The starting design is a nanobody modelled against 6,7-dimethyl-8-ribityllumazine synthase from the FCB group of bacteria. Every structure and binding outcome here is computed, not measured.

Target sequence: MATEAKLSEINPFDLTTPSGKGLHIGIAVAEWNGQVTHALLDGAMETLIRHGVNSKDITVWQVPGAFELTYASAQLMRKEEIDAVIALGCIIRGETPHFDFISQGVTFGITRLNMGIMPEMVSGTLFNLQSKPVIFGVLTTENIEQALDRAGGRLGNKGSEAAEAAIKMCNLEKLK

Starting nanobody: EVQLVESGGGLVQAGGSLRLSCVASGIGFSSSIFAWYRQPPGNERDWVATIFGSRPFYADSVKGRFTVSRDNAKNTLYLQMNSLEPEDTATYYCWDNNNKIWGQGTLVTVSS

A model of the two together, with the target as the first chain:
Amino acid sequence: MATEAKLSEINPFDLTTPSGKGLHIGIAVAEWNGQVTHALLDGAMETLIRHGVNSKDITVWQVPGAFELTYASAQLMRKEEIDAVIALGCIIRGETPHFDFISQGVTFGITRLNMGIMPEMVSGTLFNLQSKPVIFGVLTTENIEQALDRAGGRLGNKGSEAAEAAIKMCNLEKLK
Amino acid sequence: EVQLVESGGGLVQAGGSLRLSCVASGIGFSSSIFAWYRQPPGNERDWVATIFGSRPFYADSVKGRFTVSRDNAKNTLYLQMNSLEPEDTATYYCWDNNNKIWGQGTLVTVSS
Repeated sequence: MATEAKLSEINPFDLTTPSGKGLHIGIAVAEWNGQVTHALLDGAMETLIRHGVNSKDITVWQVPGAFELTYASAQLMRKEEIDAVIALGCIIRGETPHFDFISQGVTFGITRLNMGIMPEMVSGTLFNLQSKPVIFGVLTTENIEQALDRAGGRLGNKGSEAAEAAIKMCNLEKLK
Repeated sequence: EVQLVESGGGLVQAGGSLRLSCVASGIGFSSSIFAWYRQPPGNERDWVATIFGSRPFYADSVKGRFTVSRDNAKNTLYLQMNSLEPEDTATYYCWDNNNKIWGQGTLVTVSS
């Protein structure tokens, strides 16, 4: 039973990003296509700080390419102090099916991290990977111009959107 | 083993400028993320600016007046503070985000 005070304070149409105060955020960012991924990171950092996340509570790991985002995200989410992870990358279509293969692999890997389905066995005990939000901030585009448009250009910044999503996902339990 | 030492603080009149330095000693200047924080008398430490590589980020209260920069060859982080106001009075700290290390602080007093 919700209290009458809680019901009267709930605004179901409030879509604003809540405060990020007190949150610890991990960011995994790919070095490949760095012009794009650094712009995504700039947007994410600015947005987290604007919403109250303290700069000192943001951990940034750089990895070689988008595929390695799955490993870094998994390691960051295992850290007890981290509340959510943002994965930032950019995969641009080339002449081979490499684009499709890597894009699907990264997407699936991050989906599995969010679901927490892969239990681990340690010394006869079963561990579940503790599920924390892992935000998919990976651009998959036909060319670099499309990526730049979405990394601070005319279509906004996917990194900024990912940061807002991270804060919102950290606050899901507060909407009970 | 890494130690951060701030310098350049002092007394300055409102409207004036100061340049703070933060020198890393010990193992060296290896971190990709550094920040400046400040602690006004009787208050908590407030974020001022962060630099990631060469990319700066600023608190709204200092944007346009302060500039953070770094010189990797000298293992030094800088904060150029212009158009200082009495509200900028605080002990200024540098922060190594990768190693989670604070400097000892340098006092800035802005008189009206």

Numbering is sequential along each chain, with no antibody scheme, and replacements are always in the binder.

The binder's CDR2 loop lies along a target helix: Phe52 meets target Leu41, Arg55 pairs with target Asp42, and Phe57 covers target Met45 and Glu46. In CDR1, Ile33 rests on target Val60. Framework residues Tyr37, Trp47 and Trp102, with Thr50 of CDR2 and Trp95 of CDR3, gather around the target's Asn54–Lys56 loop, while CDR3's Asn97 and Lys100 hydrogen-bond to target backbone. This design is the current lead until a variant improves on it.

Trial 1 makes Arg55Tyr and Phe57Leu in CDR2. Arg55 forms a salt bridge with target Asp42, and Phe57 lies against target Met45 and Glu46. Does the variant gain or lose affinity compared with the current lead?

Result: It is predicted to lose a great deal. No reliable pose emerges, so new contacts are unknown. The missing charge pair or the smaller side chain at 57 could be responsible.

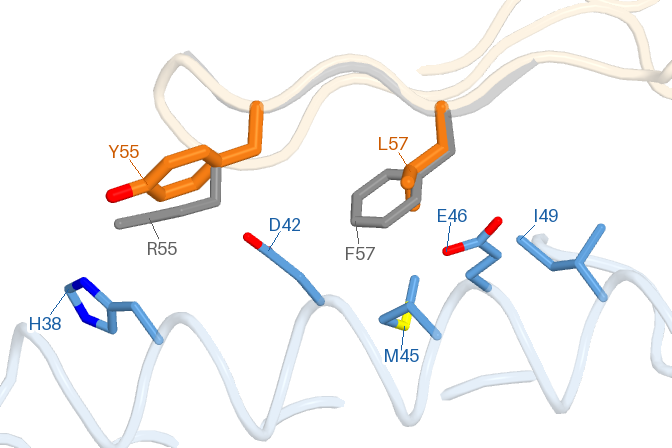
Arg55Tyr and Phe57Leu are laid onto the earlier pose, old side chains gray and new ones orange, with target Asp42, Met45 and Glu46 in blue. The close-ups each come from a single predicted structure, whose polar contacts are dashed; the discussion ignores those that don't recur across predictions.

Trial 2 combines Phe29Ile, Arg55Leu and Phe57Leu. Phe29, in CDR1, has no steady target contact, while the other two touch target Asp42, Met45 and Glu46. Would this count as affinity maturation?

Result: No, predicted affinity erodes sharply, and the binder's placement is uncertain. The CDR2 replacements are the likelier cause, since they alter existing contacts.

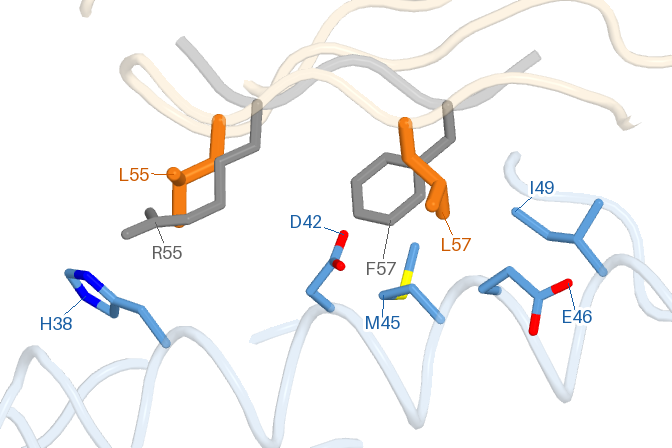
Arg55Leu and Phe57Leu appear beside target Asp42, Met45 and Glu46.

Trial 3 makes only Arg55Leu and Phe57Leu, changing the partners of target Asp42, Met45 and Glu46. Is the target held more firmly than by the current lead?

Result: No, far less firmly in the prediction, again without a dependable pose. This pair therefore does harm here even without Phe29Ile.

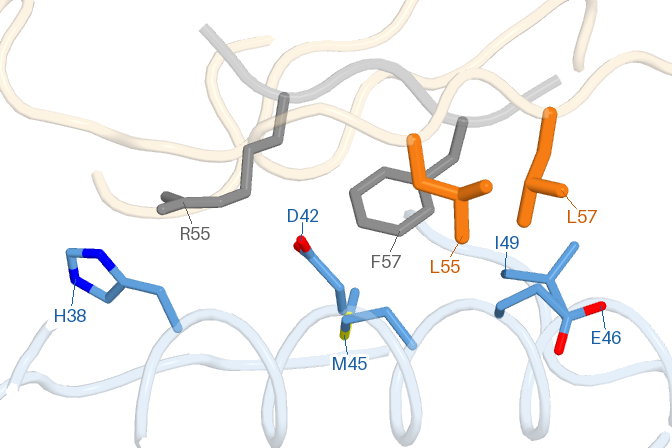
Arg55Leu and Phe57Leu are shown with target Asp42, Glu46 and Ile49.

Trial 4 makes Ile33Ala, Thr50Ser and Arg55Ser. Ile33 touches target Val60, Thr50 hydrogen-bonds to target Ser55, and Arg55 pairs with target Asp42. Does the variant outperform the current lead?

Result: No, it is predicted to underperform badly, and its pose is unresolved. Every side chain shrinks, probably giving up packing as well as the salt bridge.

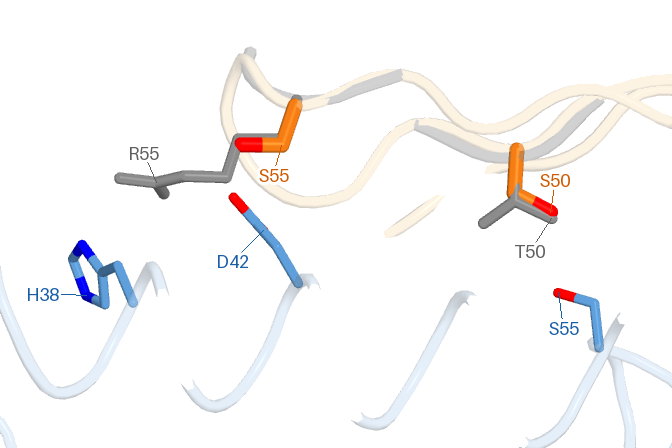
Thr50Ser and Arg55Ser are overlaid on the earlier pose near target His38, Asp42 and Ser55.

Trial 5 makes Phe52Tyr, Arg55Lys and Trp95Glu. The old residues meet target Leu41, Asp42 and Lys56, respectively. Do these replacements weaken binding?

Result: Yes, computed binding is much weaker, with no trustworthy pose. Lysine keeps the charge at 55, so the loss of tryptophan's broad face or the added hydroxyl near target Leu41 may matter more, though nothing is isolated.

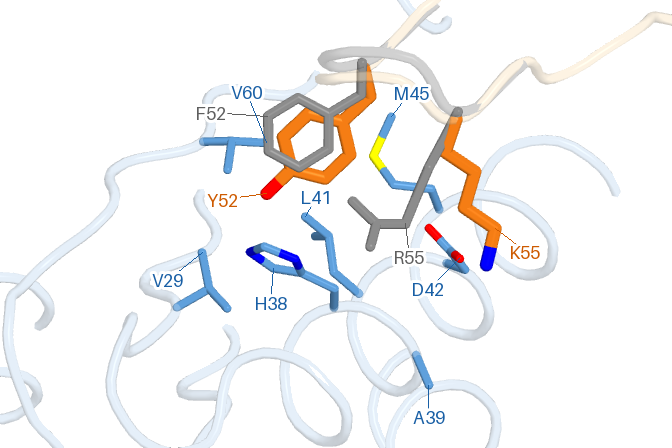
Phe52Tyr and Arg55Lys are placed on the earlier pose beside target Leu41 and Asp42.

Trial 6 makes Phe52Leu, Gly53Arg and Phe57Leu in CDR2. Phe52 touches target Leu41, Gly53 has no steady contact, and Phe57 covers target Met45 and Glu46. True or false: this costs some binding?

Result: False; predicted binding rises greatly, and the variant becomes the current lead. The pose shifts, putting Leu52 against target Asp42 and Met45, and Leu57 against target Glu46. Arg53 forms a salt bridge with target Glu31, lies on target His38, and hydrogen-bonds to that histidine and target Gln62. Binder Arg55 now pairs with target Glu46. The long arginine at 53 plausibly reaches polar partners unavailable to glycine while the smaller leucines let the loop resettle, but the credit belongs to the set.

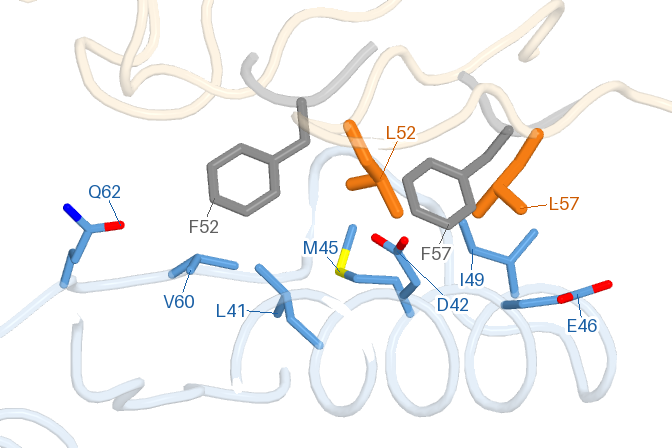
Phe52Leu and Phe57Leu are drawn with target Leu41, Asp42, Met45 and Glu46.

Trial 7 makes Ala35Leu in CDR1 and Asn97His in CDR3. Ala35 grazes target Ser55, and Asn97 hydrogen-bonds to the backbone of target Ile58. Is affinity gained or lost relative to the current lead?

Result: Much predicted affinity is lost, and no clear pose remains. Leucine may crowd the target loop, and histidine's ring may not reproduce the amide's bond.

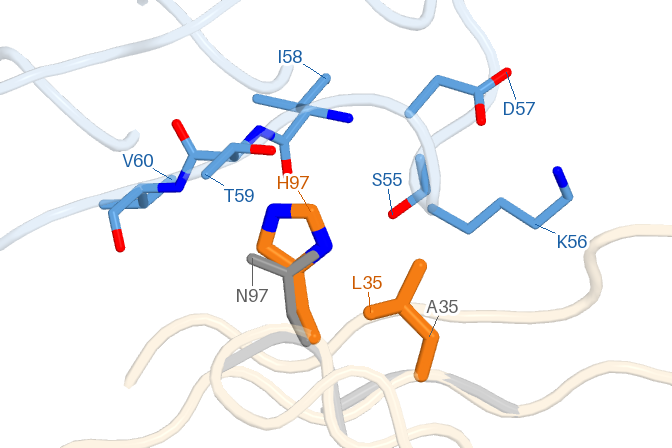
Ala35Leu and Asn97His are superimposed on the earlier pose near target Ser55 and Ile58.

Trial 8 makes Ala35Val and Leu52Gly. Ala35 only brushes target Ser55, whereas Leu52 sits against target Asp42 and Met45. Is this an affinity-maturing change?

Result: No, it erodes predicted affinity. Val35 makes fuller contact with target Ser55, but Gly52 holds nothing steadily. The lost helix packing probably outweighs whatever valine adds.

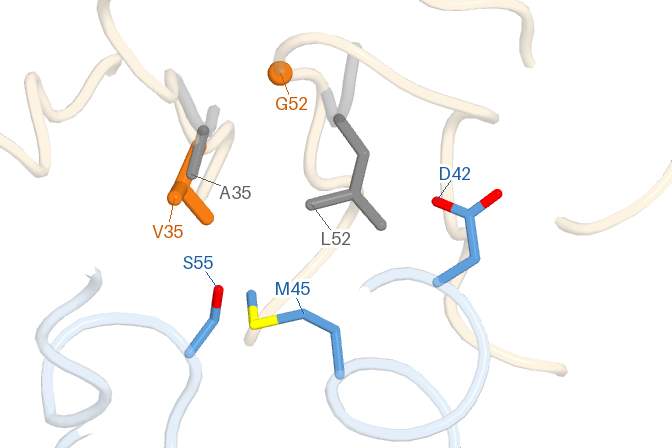
Ala35Val and Leu52Gly appear with target Asp42, Met45 and Ser55.

Trial 9 makes Thr50Trp and Leu52Met. Thr50 hydrogen-bonds to target Ser55, and Leu52 contacts target Asp42 and Met45. Does this leave the target bound more firmly than the current lead does?

Result: No, the modelled hold is far looser and the placement unreliable. Methionine is a fairly mild substitute for leucine, so bulky tryptophan at a small polar site is the stronger suspect.

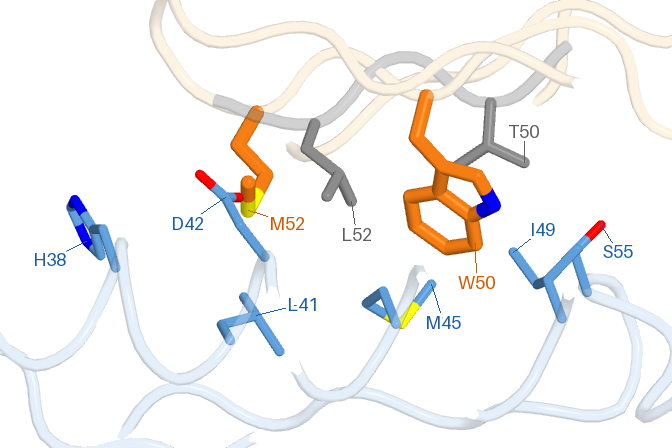
Thr50Trp and Leu52Met are shown beside target Asp42, Met45 and Ser55.

Trial 10 makes Thr50Arg and Leu57Met. Thr50 bonds to target Ser55, and Leu57 leans on target Glu46. Does this variant outperform the current lead at binding?

Result: No, it falls far short in the prediction, without a settled pose. Arginine may be too long for threonine's hydrogen bond, although Leu57Met could contribute.

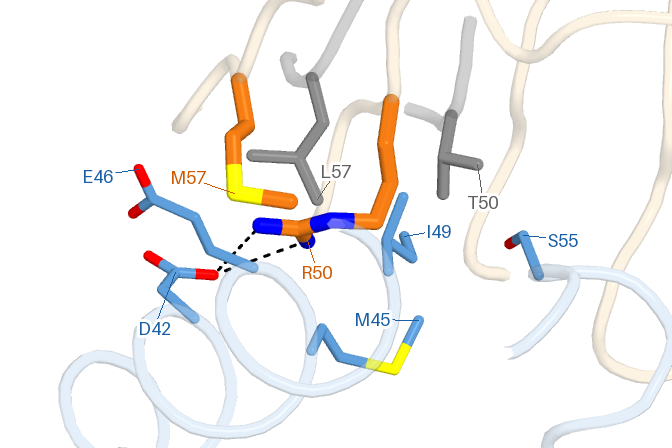
Thr50Arg and Leu57Met are drawn near target Glu46, Ile49 and Ser55.

Trial 11 makes Arg53His, Ser54Lys and Asn97Tyr. Arg53 engages target Glu31, His38 and Gln62, its neighbour Ser54 hydrogen-bonds to target Asp42, and Asn97 bonds to the backbone of target Ile58. Does this weaken binding?

Result: Yes, predicted binding drops steeply. His53 touches target His38 and bonds to target Asp42. Lys54 touches target Ala39 and bonds through its backbone to target Asp42. Tyr97 lies on target Met45 and Ser55. That serine now hydrogen-bonds to binder Tyr97 and Tyr37 instead of Thr50, and Tyr37 loses its packing against target Lys56. The new contacts apparently cannot repay the lost salt bridge and backbone bond.

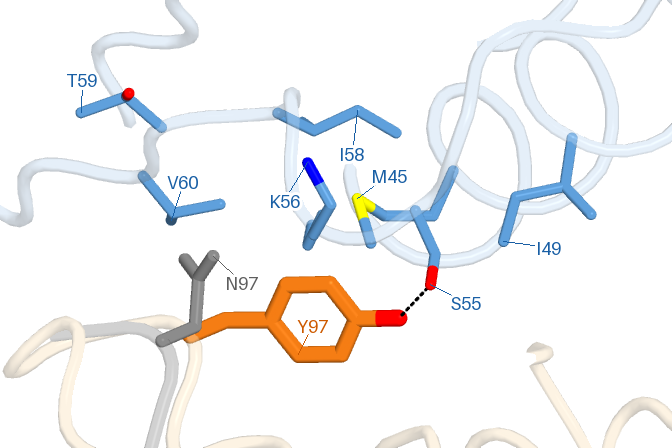
Asn97Tyr is shown among target Met45, Ser55, Lys56 and Ile58.

Trial 12 makes Thr50Glu, Arg53Tyr and Asn97Asp. Thr50 bonds to target Ser55, Arg53 to target Glu31, His38 and Gln62, and Asn97 to the backbone of target Ile58. True or false: the binder gives up some binding?

Result: True, the predicted loss is large, and the pose is undetermined. Removing a positive charge and adding negative ones probably suits this partly acidic site poorly. Aspartate also lacks asparagine's hydrogen-bond donor.

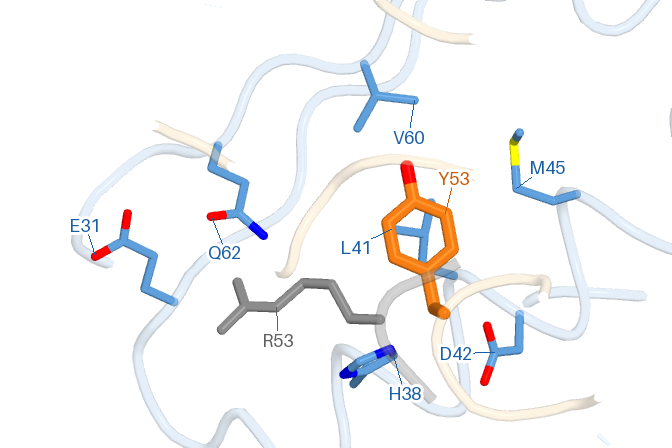
Arg53Tyr appears beside target Glu31, His38 and Gln62.

Trial 13 makes Ser54Arg, Arg55Tyr and Lys100Tyr. Ser54 bonds to target Asp42, Arg55 pairs with target Glu46, and Lys100 bonds to target Thr59 and the backbone of target Lys56. Does the variant gain or lose affinity against the current lead?

Result: It is computed to lose heavily, with no reliable placement. Tyrosine may fail to reproduce flexible Lys100's bonds, and Arg54 may crowd the helix.

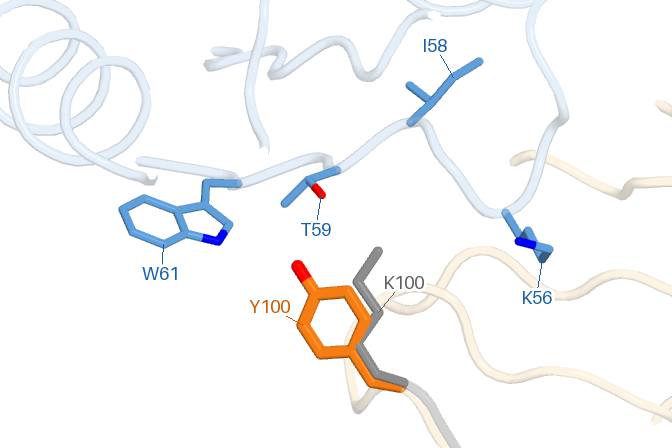
Lys100Tyr is laid onto the earlier pose near target Lys56, Thr59 and Trp61.

Trial 14 makes Leu52Phe, Ser54Thr and Arg55Leu. Leu52 touches target Asp42 and Met45, Ser54 bonds to target Asp42, and Arg55 pairs with target Glu46. Would these replacements mature affinity?

Result: No, predicted affinity declines. Phe52 contacts target His38 and Leu41, Thr54 has no steady partner, and Leu55 rests on target Asp42. Altered packing at 52 or the lost polar bonds could explain the decline.

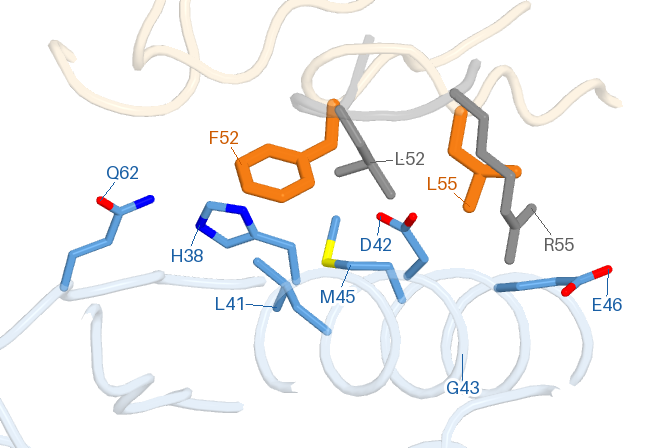
Leu52Phe and Arg55Leu are drawn with target His38, Leu41, Asp42 and Glu46.

Trial 15 makes Ser31Glu in CDR1 and Arg55Leu in CDR2. Ser31 skims target Gln62, and Arg55 forms a salt bridge with target Glu46. Is the target bound more firmly than by the current lead?

Result: Yes, far more firmly by prediction, and this becomes the current lead. Binder Glu31 still only skims target Gln62. Leu55 lies against target Asp42, and Leu52 adds contact with target Leu41. Closer helix packing may outweigh the salt bridge, though Ser31Glu could contribute. Arg55Leu also appeared in losing variants, so its value seems to depend on the surrounding residues.

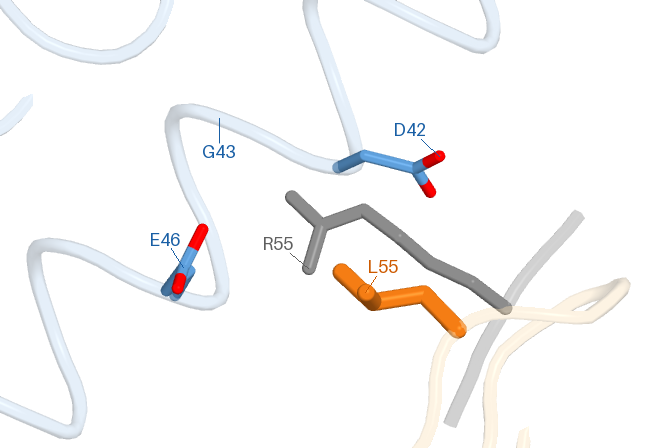
Arg55Leu is shown beside target Asp42, Gly43 and Glu46.

Trial 16 makes Leu52Arg, Asn97Gln and Lys100Tyr. Leu52 nestles against target Leu41, Asp42 and Met45, Asn97 bonds to target Ile58, and Lys100 to target Lys56 and Thr59. Does the variant outperform the current lead?

Result: No, it is expected to bind far worse, and its pose is unclear. Arginine may bring charge into a largely nonpolar patch, while the CDR3 replacements may disturb the backbone bonds.

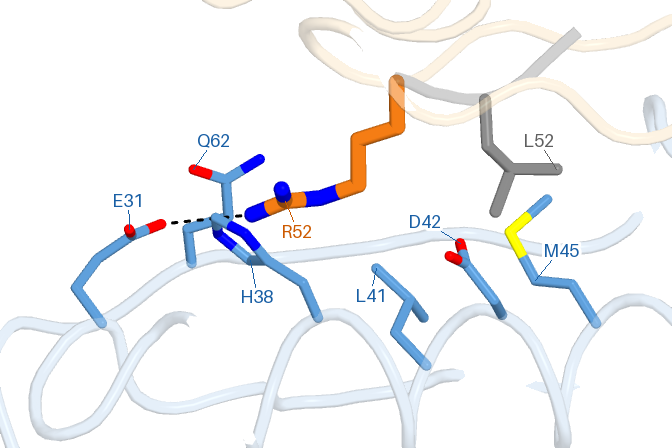
Leu52Arg appears among target Leu41, Asp42 and Met45.

Trial 17 makes Leu57Thr and Asn97Val. Leu57 rests on target Glu46, and Asn97 bonds to the backbone of target Ile58. Is binding weakened?

Result: Yes, severely in the prediction, with no dependable pose. Valine's side chain cannot hydrogen-bond and threonine has less reach than leucine, so both contacts may suffer.

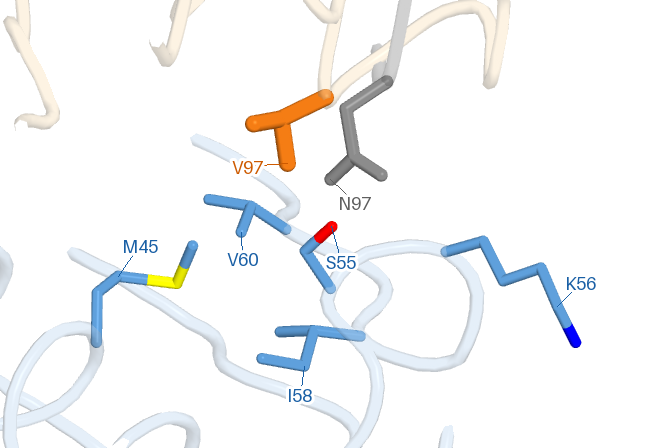
Asn97Val is drawn near target Ser55, Ile58 and Val60.

The best design overall comes from trial 15 and carries Ser31Glu, Phe52Leu, Gly53Arg, Arg55Leu and Phe57Leu. It is predicted to bind far better than the start, with a confidently modelled interface.

Final sequence: EVQLVESGGGLVQAGGSLRLSCVASGIGFSESIFAWYRQPPGNERDWVATILRSLPLYADSVKGRFTVSRDNAKNTLYLQMNSLEPEDTATYYCWDNNNKIWGQGTLVTVSS

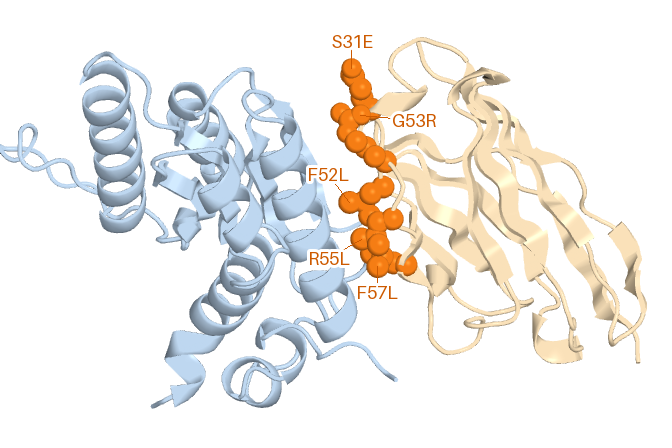
The whole final complex shows the target in pale blue and the binder in pale orange, with side chains that differ from the start as orange spheres.

Along the target helix, the predictions favor medium-sized nonpolar side chains: binder Leu52 against target Leu41, Asp42 and Met45, Leu55 against target Asp42, and Leu57 against target Glu46. They favor these together with a long hydrogen-bond donor, Arg53, which keeps its bond and packing with target His38, although its bonds to target Glu31 and Gln62 are not seen in the final model. The leucines at 55 and 57 score poorly when added to the starting loop by themselves.

At the target's loop and strand, the predictions favor keeping the binder's small polar Thr50 for target Ser55, the short amide of Asn97 for the backbone of target Ile58, and Lys100 for target Lys56 and Thr59. Binder Ile33 and the aromatic Tyr37, Trp47, Trp95 and Trp102 supply the surrounding packing, though the framework residues were never varied. The predictions disfavor variants with bulk or charge at binder position 50, glycine or arginine at 52, a ring at 53 or 100, or any tested substitute for Asn97. Because replacements always came in groups, these preferences are firmer for the combinations than for any single residue.